# Designing a minibinder against a RelE/ParE family toxin

The target was a type II toxin-antitoxin system RelE/ParE family toxin from Embleya hyalina.

Target sequence: MSYAVAYAPAAEVELRRLGPDPLRAFERGMGVLARDPYGHGSGPARAGYEDCRDATVADVVIRYEVSKSVLRVTVVRATPSPF

Starting minibinder: MSEKERLIERLLRRTLKELTKYLGKNPKEIQKKNLKIVVRDIKKIKKIPAKSDKYLKRVARYLVKLFDMFVDEDSSEKTKELFEELKKLVE

The two are predicted to dock like this:
């Protein structure tokens, strides 16, 4: 089972700042995350809210929401490394 | 050391302090690993000597975004005040 990936506007703005190679690496990593959005390398952003999660994907720190009923992961925040 | 560099140094120390508290609130090894990239980046910024104004502003923008993600209502008044100072720097 694989979740569809969506991006909130704030995350899109940040991801547009990536060059093509980092963006491709990020997109590949999001594909892996979308197969198991509760899996290794992620965790709840706040205690008690398992569906709002933080992870690092290809050197981008993200916050995302899992919408299980519609099989969607929405990246709500993205903070690429400045290096 | 310029005033901008001193502000950045204070913000680096406070950012690291807030992230350490975040790790304490979320003790799972998985969340600790997810924050290692951020800690690595903050330590790199601290070790780099004086840089151009453009670089310092890029660093400040990164710190503002990290603070916005991890700083919460339990953060100290000093931390919240530095967040507001940092936001003004990047305007």
């Amino acid at each position: 089972m694989s979740y569809a990936v969506a991006y909130a506007p704030a995350a899109e703005v940040e991801l547009r700042r990536l060059g093509p190679d980092p963006l491709r690496a990020f997109e590949r990593g999001m594909g892996v995350l979308a197969r198991d959005p509760y899996g290794h390398g992620s965790g709840p952003a706040r205690a008690g809210y398992e569906d709002c999660r933080d992870a690092t994907v290809a050197d981008v720190v993200i916050r995302y929401e899992v919408s299980k009923s519609v099989l969607r992961v929405t990246v709500v925040r993205a903070t690429p490394s400045p290096f | 050391m310029s005033e901008k560099e001193r502000l950045i140094e204070r913000l680096l120390r406070r950012t690291l302090k807030e992230l350490t508290k975040y790790l304490g609130k979320n003790p799972k090894e998985i969340q600790k690993k997810n924050l290692k990239i951020v800690v690595r980046d903050i330590k790199k910024i601290k070790k780099i000597p004086a840089k151009s104004d453009k670089y310092l502003k890029r660093v400040a923008r990164y710190l503002v975004k990290l603070f916005d993600m991890f700083v919460d209502e339990d953060s100290s008044e000093k931390t919240k005040e530095l967040f507001e100072e940092l936001k003004k720097l990047v305007e």

All structures and changes in binding described here were computed, not measured.

## Helix 4 and the target's strands

In round 1, binding after Tyr62→Phe was predicted to be worse than that of the parent sequence. The binder's Tyr62, in helix 4, had rested against the target's Thr79, Ser81 and Pro82. Phenylalanine keeps the ring but lacks the hydroxyl, which may suit this partly polar surface. The variant could not be placed reliably, so that remains an inference.

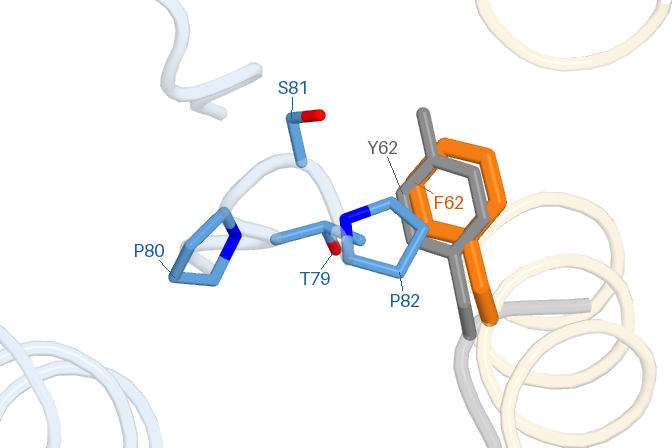
Tyr62→Phe, with the old side chain in gray, the new one in orange and the target's Thr79 to Pro82 in blue. Here and below, any dashes link polar atoms that lie close in one sampled model; a bond that most other predictions lack is treated as absent in the text.

Introducing Met69→Asp in round 2 weakened predicted binding sharply. Met69, also in helix 4, had lain against the target's Val61 and Ile62, with a backbone hydrogen bond to its Arg63. No dependable pose emerged, but a short, charged side chain is probably a poor match for that hydrophobic patch.

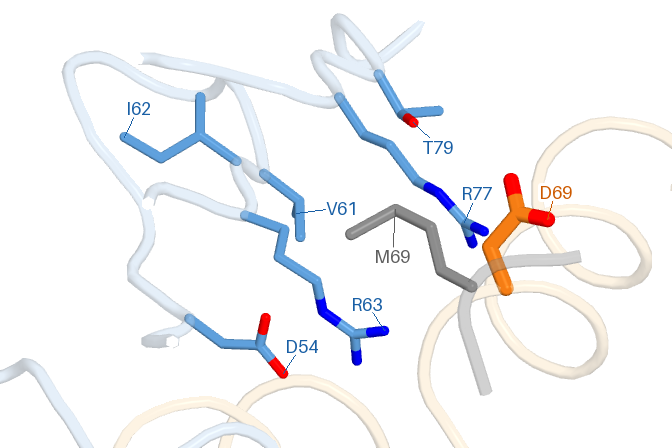
Met69→Asp among target residues including Val61, Ile62 and Arg63.

Owing to Tyr62→Gln in round 3, the modelled complex weakened greatly, and its pose was again uncertain. Glutamine is polar but has no ring to lay against the target's Pro82. Since it fared worse than phenylalanine, the ring seemed to matter most, with the hydroxyl adding something.

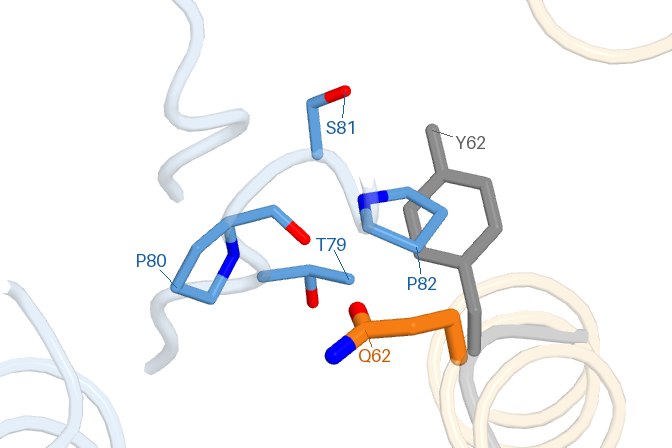
Tyr62→Gln beside the target's Thr79 to Pro82, with the variant overlaid on the earlier pose.

## Around the edges of the interface

Binding after Gln31→Glu, in round 4, was predicted to be better than the parent's. Neither side chain at this helix 2 position kept steady contact with the target, so the contacts did not explain the gain. Glu31 became part of the parent sequence.

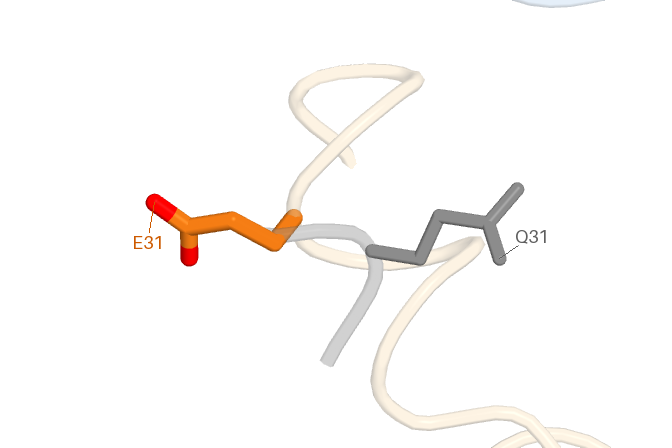
Gln31→Glu, with the old binder overlaid on the new pose and no target residue near enough to draw.

When round 5 introduced Lys21→Glu into helix 1, predicted binding weakened. Neither residue engaged the target, and the binder's Tyr55 actually gained packing on the target's Phe83. The cause was unclear, but extra negative charge was evidently no general recipe.

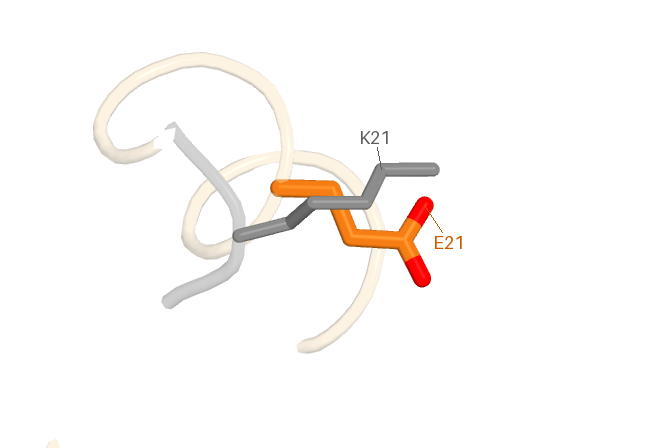
Lys21→Glu, with no target residue close enough to show.

With Leu35→Ala in round 6, the computed complex weakened. Leu35, in helix 3, had only grazed the target's Thr56 and Val61, and alanine made no lasting contact. The binder's neighboring Asn34 also lost its hold on the target's Gly41 and Thr56, and its Ile37 left the target's Ser81. The leucine may have been bracing this stretch of the binder.

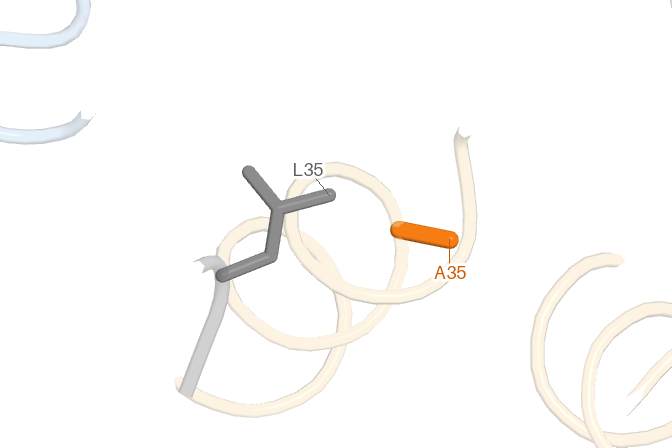
Leu35→Ala, with the old binder superimposed on the new pose and no target residue in range.

In round 7, binding after Arg58→Lys was predicted to be on par with the parent's. In helix 4, Arg58 had packed on the target's Pro82 and hydrogen-bonded to its backbone; lysine kept only the packing. Elsewhere, Tyr55 and Met69 of the binder gained contacts while its Asn34 left the target's Gly41. The hydrogen bond seemed dispensable, but the parent kept its arginine.

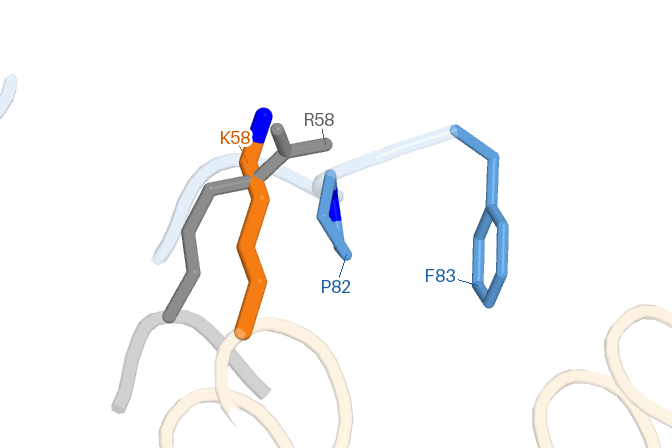
Arg58→Lys next to the target's Pro82 and Phe83.

Introducing Leu35→Thr in round 8 made predicted binding much weaker. The light touch on the target's Thr56 and Val61 disappeared, as did packing between the binder's Asn34 and the target's Gly41, though the binder's Met69 picked up the target's Ile62. Threonine is shorter and more polar than leucine, and presumably could not provide the same support.

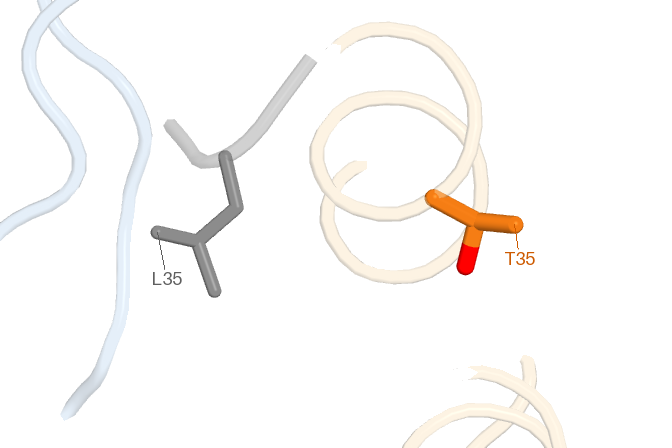
Leu35→Thr, with the old binder overlaid on the new pose and no target residue close enough to appear.

## Helix 4 opposite the target's Glu14

Owing to Arg61→Pro in round 9, the modelled complex strengthened. The binder's Arg61 had formed a salt bridge with the target's Glu14, but also sat near the like charge of the target's Arg17. Proline did neither. Meanwhile, the binder's Ile48, Met69 and Phe70 gained packing on the target's Phe83, Arg63 and Val61, respectively, while its Asn34 left the target's Gly41.

Relief of repulsion may have helped, or proline, which usually disrupts helices, may have reshaped helix 4 usefully. Pro61 joined Glu31 in the parent sequence.

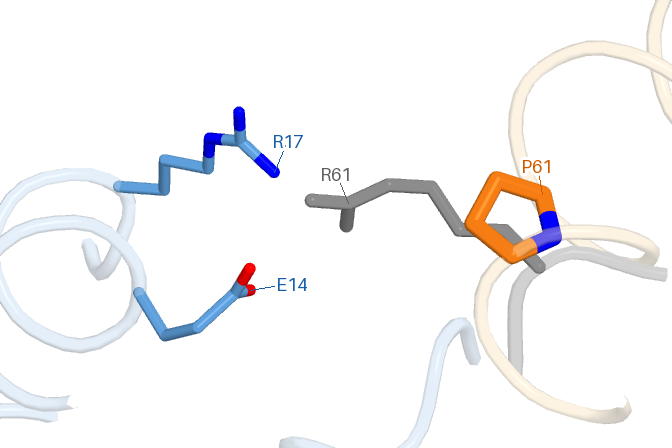
Arg61→Pro opposite the target's Glu14 and Arg17.

## Helices 2 and 3 and their connecting loop

Binding after Asn34→Glu, in round 10, was predicted to be far worse than the parent's. This loop residue had made a backbone hydrogen bond to the target's Thr56. Glutamate kept it, added further backbone bonding there and packed on the target's Ser42 and Asp54. However, the pose shifted: the binder's Lys33 lost a backbone bond to Thr56, and its Phe70 left the target's Val61. Placing one acid beside another probably cost more than the new contacts returned.

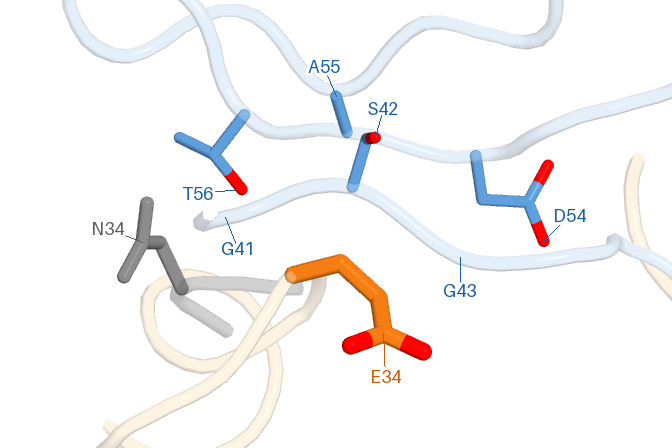
Asn34→Glu near the target's Ser42, Asp54 and Thr56.

When Arg40→Leu was introduced in round 11, predicted binding stayed about the same. Arginine had reached from helix 3 to hydrogen-bond with the target's Ser81, while leucine found no steady partner. That bond apparently contributed little, and the substitution was not kept.

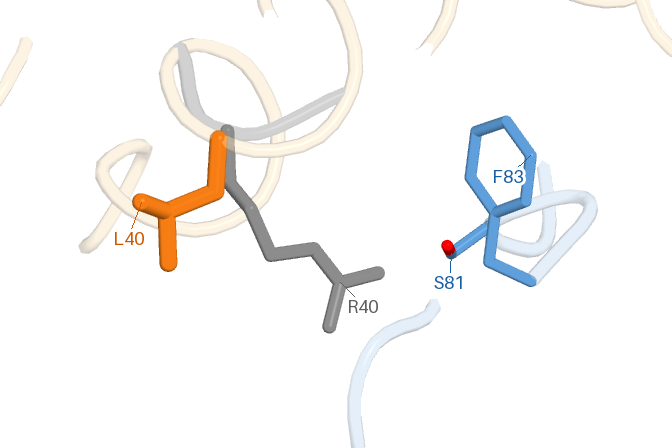
Arg40→Leu by the target's Ser81 and Phe83.

With Leu35→Arg in round 12, the computed complex weakened greatly. In this parent, Leu35 packed on the target's Val61, and arginine did not. The binder's Asn34 gained a hydrogen bond, but its Lys33, Ile37 and Met69 all lost contacts. Length alone was apparently no replacement for a hydrophobic side chain.

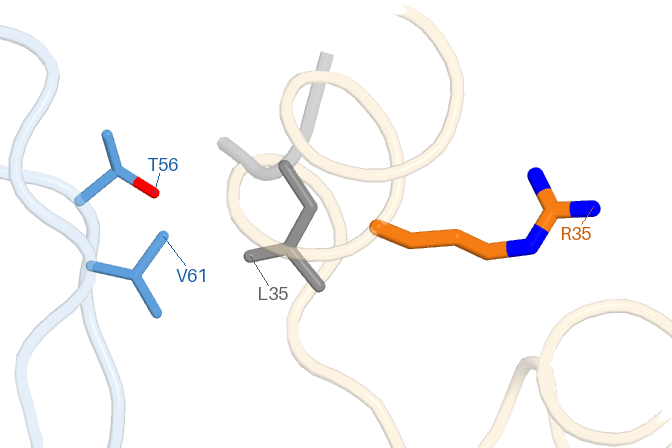
Leu35→Arg beside the target's Thr56 and Val61.

In round 13, binding after Lys33→Trp was predicted to fall far below the parent's. From helix 2, Lys33 had packed on the target's Gly43 and Asp54, formed a salt bridge with Asp54, and hydrogen-bonded to the backbones of Pro44 and Thr56. Tryptophan merely lay against Gly43 and Pro44. Although the binder's Ile37 gained a contact, its Tyr62 and Phe70 lost packing. A bulky, neutral ring seemingly could not stand in for this polar anchor.

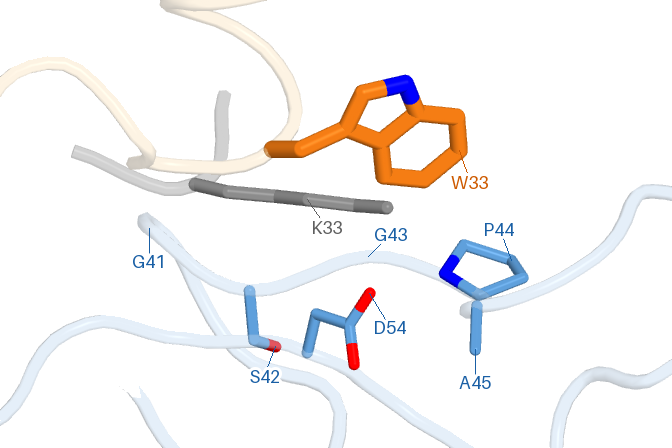
Lys33→Trp among target residues including Gly43, Pro44 and Asp54.

Round 14 introduced Leu35→Ala again, now alongside Pro61, and predicted binding weakened steeply. Alanine gave up the packing on the target's Val61 and only brushed its Thr56. The binder's Ile37 gained contact with Thr56, but its Phe70 came off Val61. The penalty was larger than in round 6, perhaps because leucine had more packing to lose in this parent.

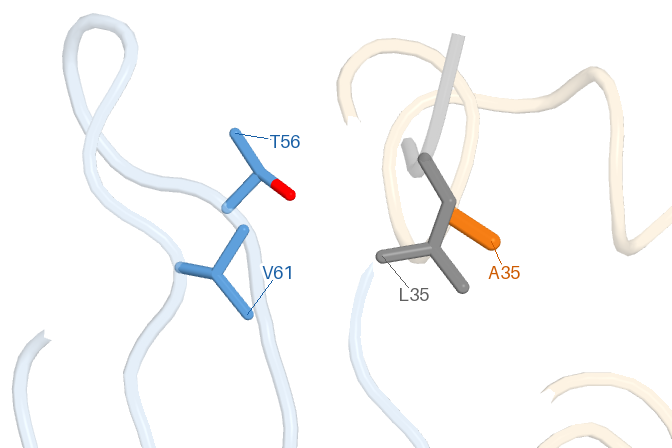
Leu35→Ala next to the target's Thr56 and Val61.

Owing to Asp41→Leu in round 15, the modelled complex became much weaker. The binder's Asp41, in helix 3, had hydrogen-bonded to the target's Ser81 and packed on its Phe83. Leucine held neither, and the binder adopted a different pose. Unlike the bond from neighboring Arg40, this one may have helped fix the binder's orientation.

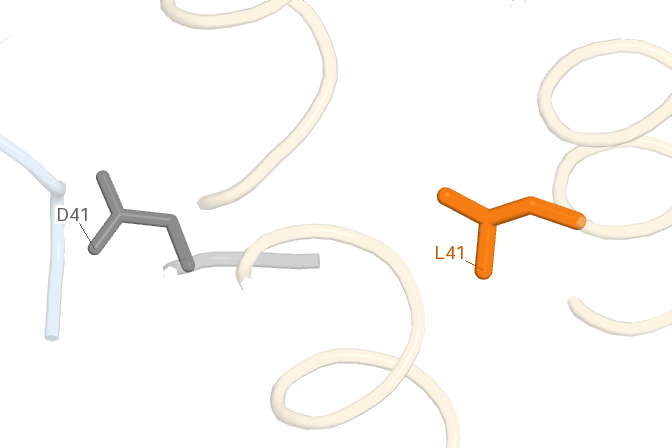
Asp41→Leu, with the old binder overlaid on the new pose and no target residue near enough to draw.

## Farther along helix 4

Binding after Asp72→Ser, in round 16, was predicted to be better than the parent's. Neither residue touched the target consistently, so the contacts left this gain unexplained. Ser72 was kept.

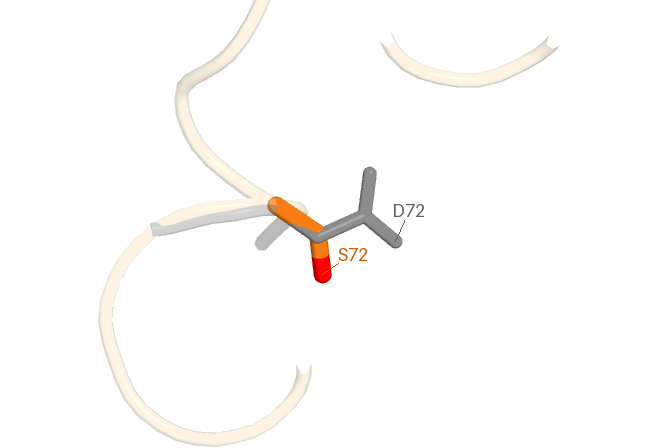
Asp72→Ser, with no target residue in range.

## The whole complex

The best design carried Gln31→Glu + Arg61→Pro + Asp72→Ser. It was predicted to bind far better than the starting design, with a confidently modelled interface, although none of its new side chains directly contacted the target.

Final minibinder: MSEKERLIERLLRRTLKELTKYLGKNPKEIEKKNLKIVVRDIKKIKKIPAKSDKYLKRVAPYLVKLFDMFVSEDSSEKTKELFEELKKLVE

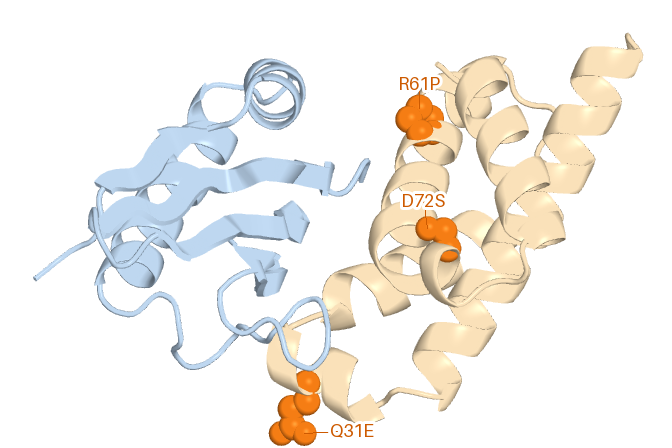
The final complex, with the target in pale blue, the binder in pale orange and the substituted side chains as orange spheres.

## What this target wants

The predictions favored hydrophobic cover for the target's Val61, supplied by the binder's Leu35, Met69 and Phe70. Along the target's Thr79 to Pro82, they favored an aromatic ring with a hydroxyl, as in Tyr62. The binder's Lys44, Ile45 and Ile48 packed on the target's Phe83, though these positions were never varied.

The favored polar anchors were the binder's Lys33, paired with the target's Asp54 and nearby backbone, and its Asp41, bonded to the target's Ser81. Untested salt bridges linked the binder's Lys65, Asp68 and Glu73 to the target's Glu14, Arg77 and Arg46, respectively. Binder positions 40 and 58 each tolerated a substitution, while Glu31, Pro61 and Ser72 seemed to help indirectly.

In the binder, the predictions argued against small or polar residues at 35, acids at 21, 34 or 69, losing the ring or hydroxyl at 62, and trading the anchors at 33 and 41 for hydrophobic bulk.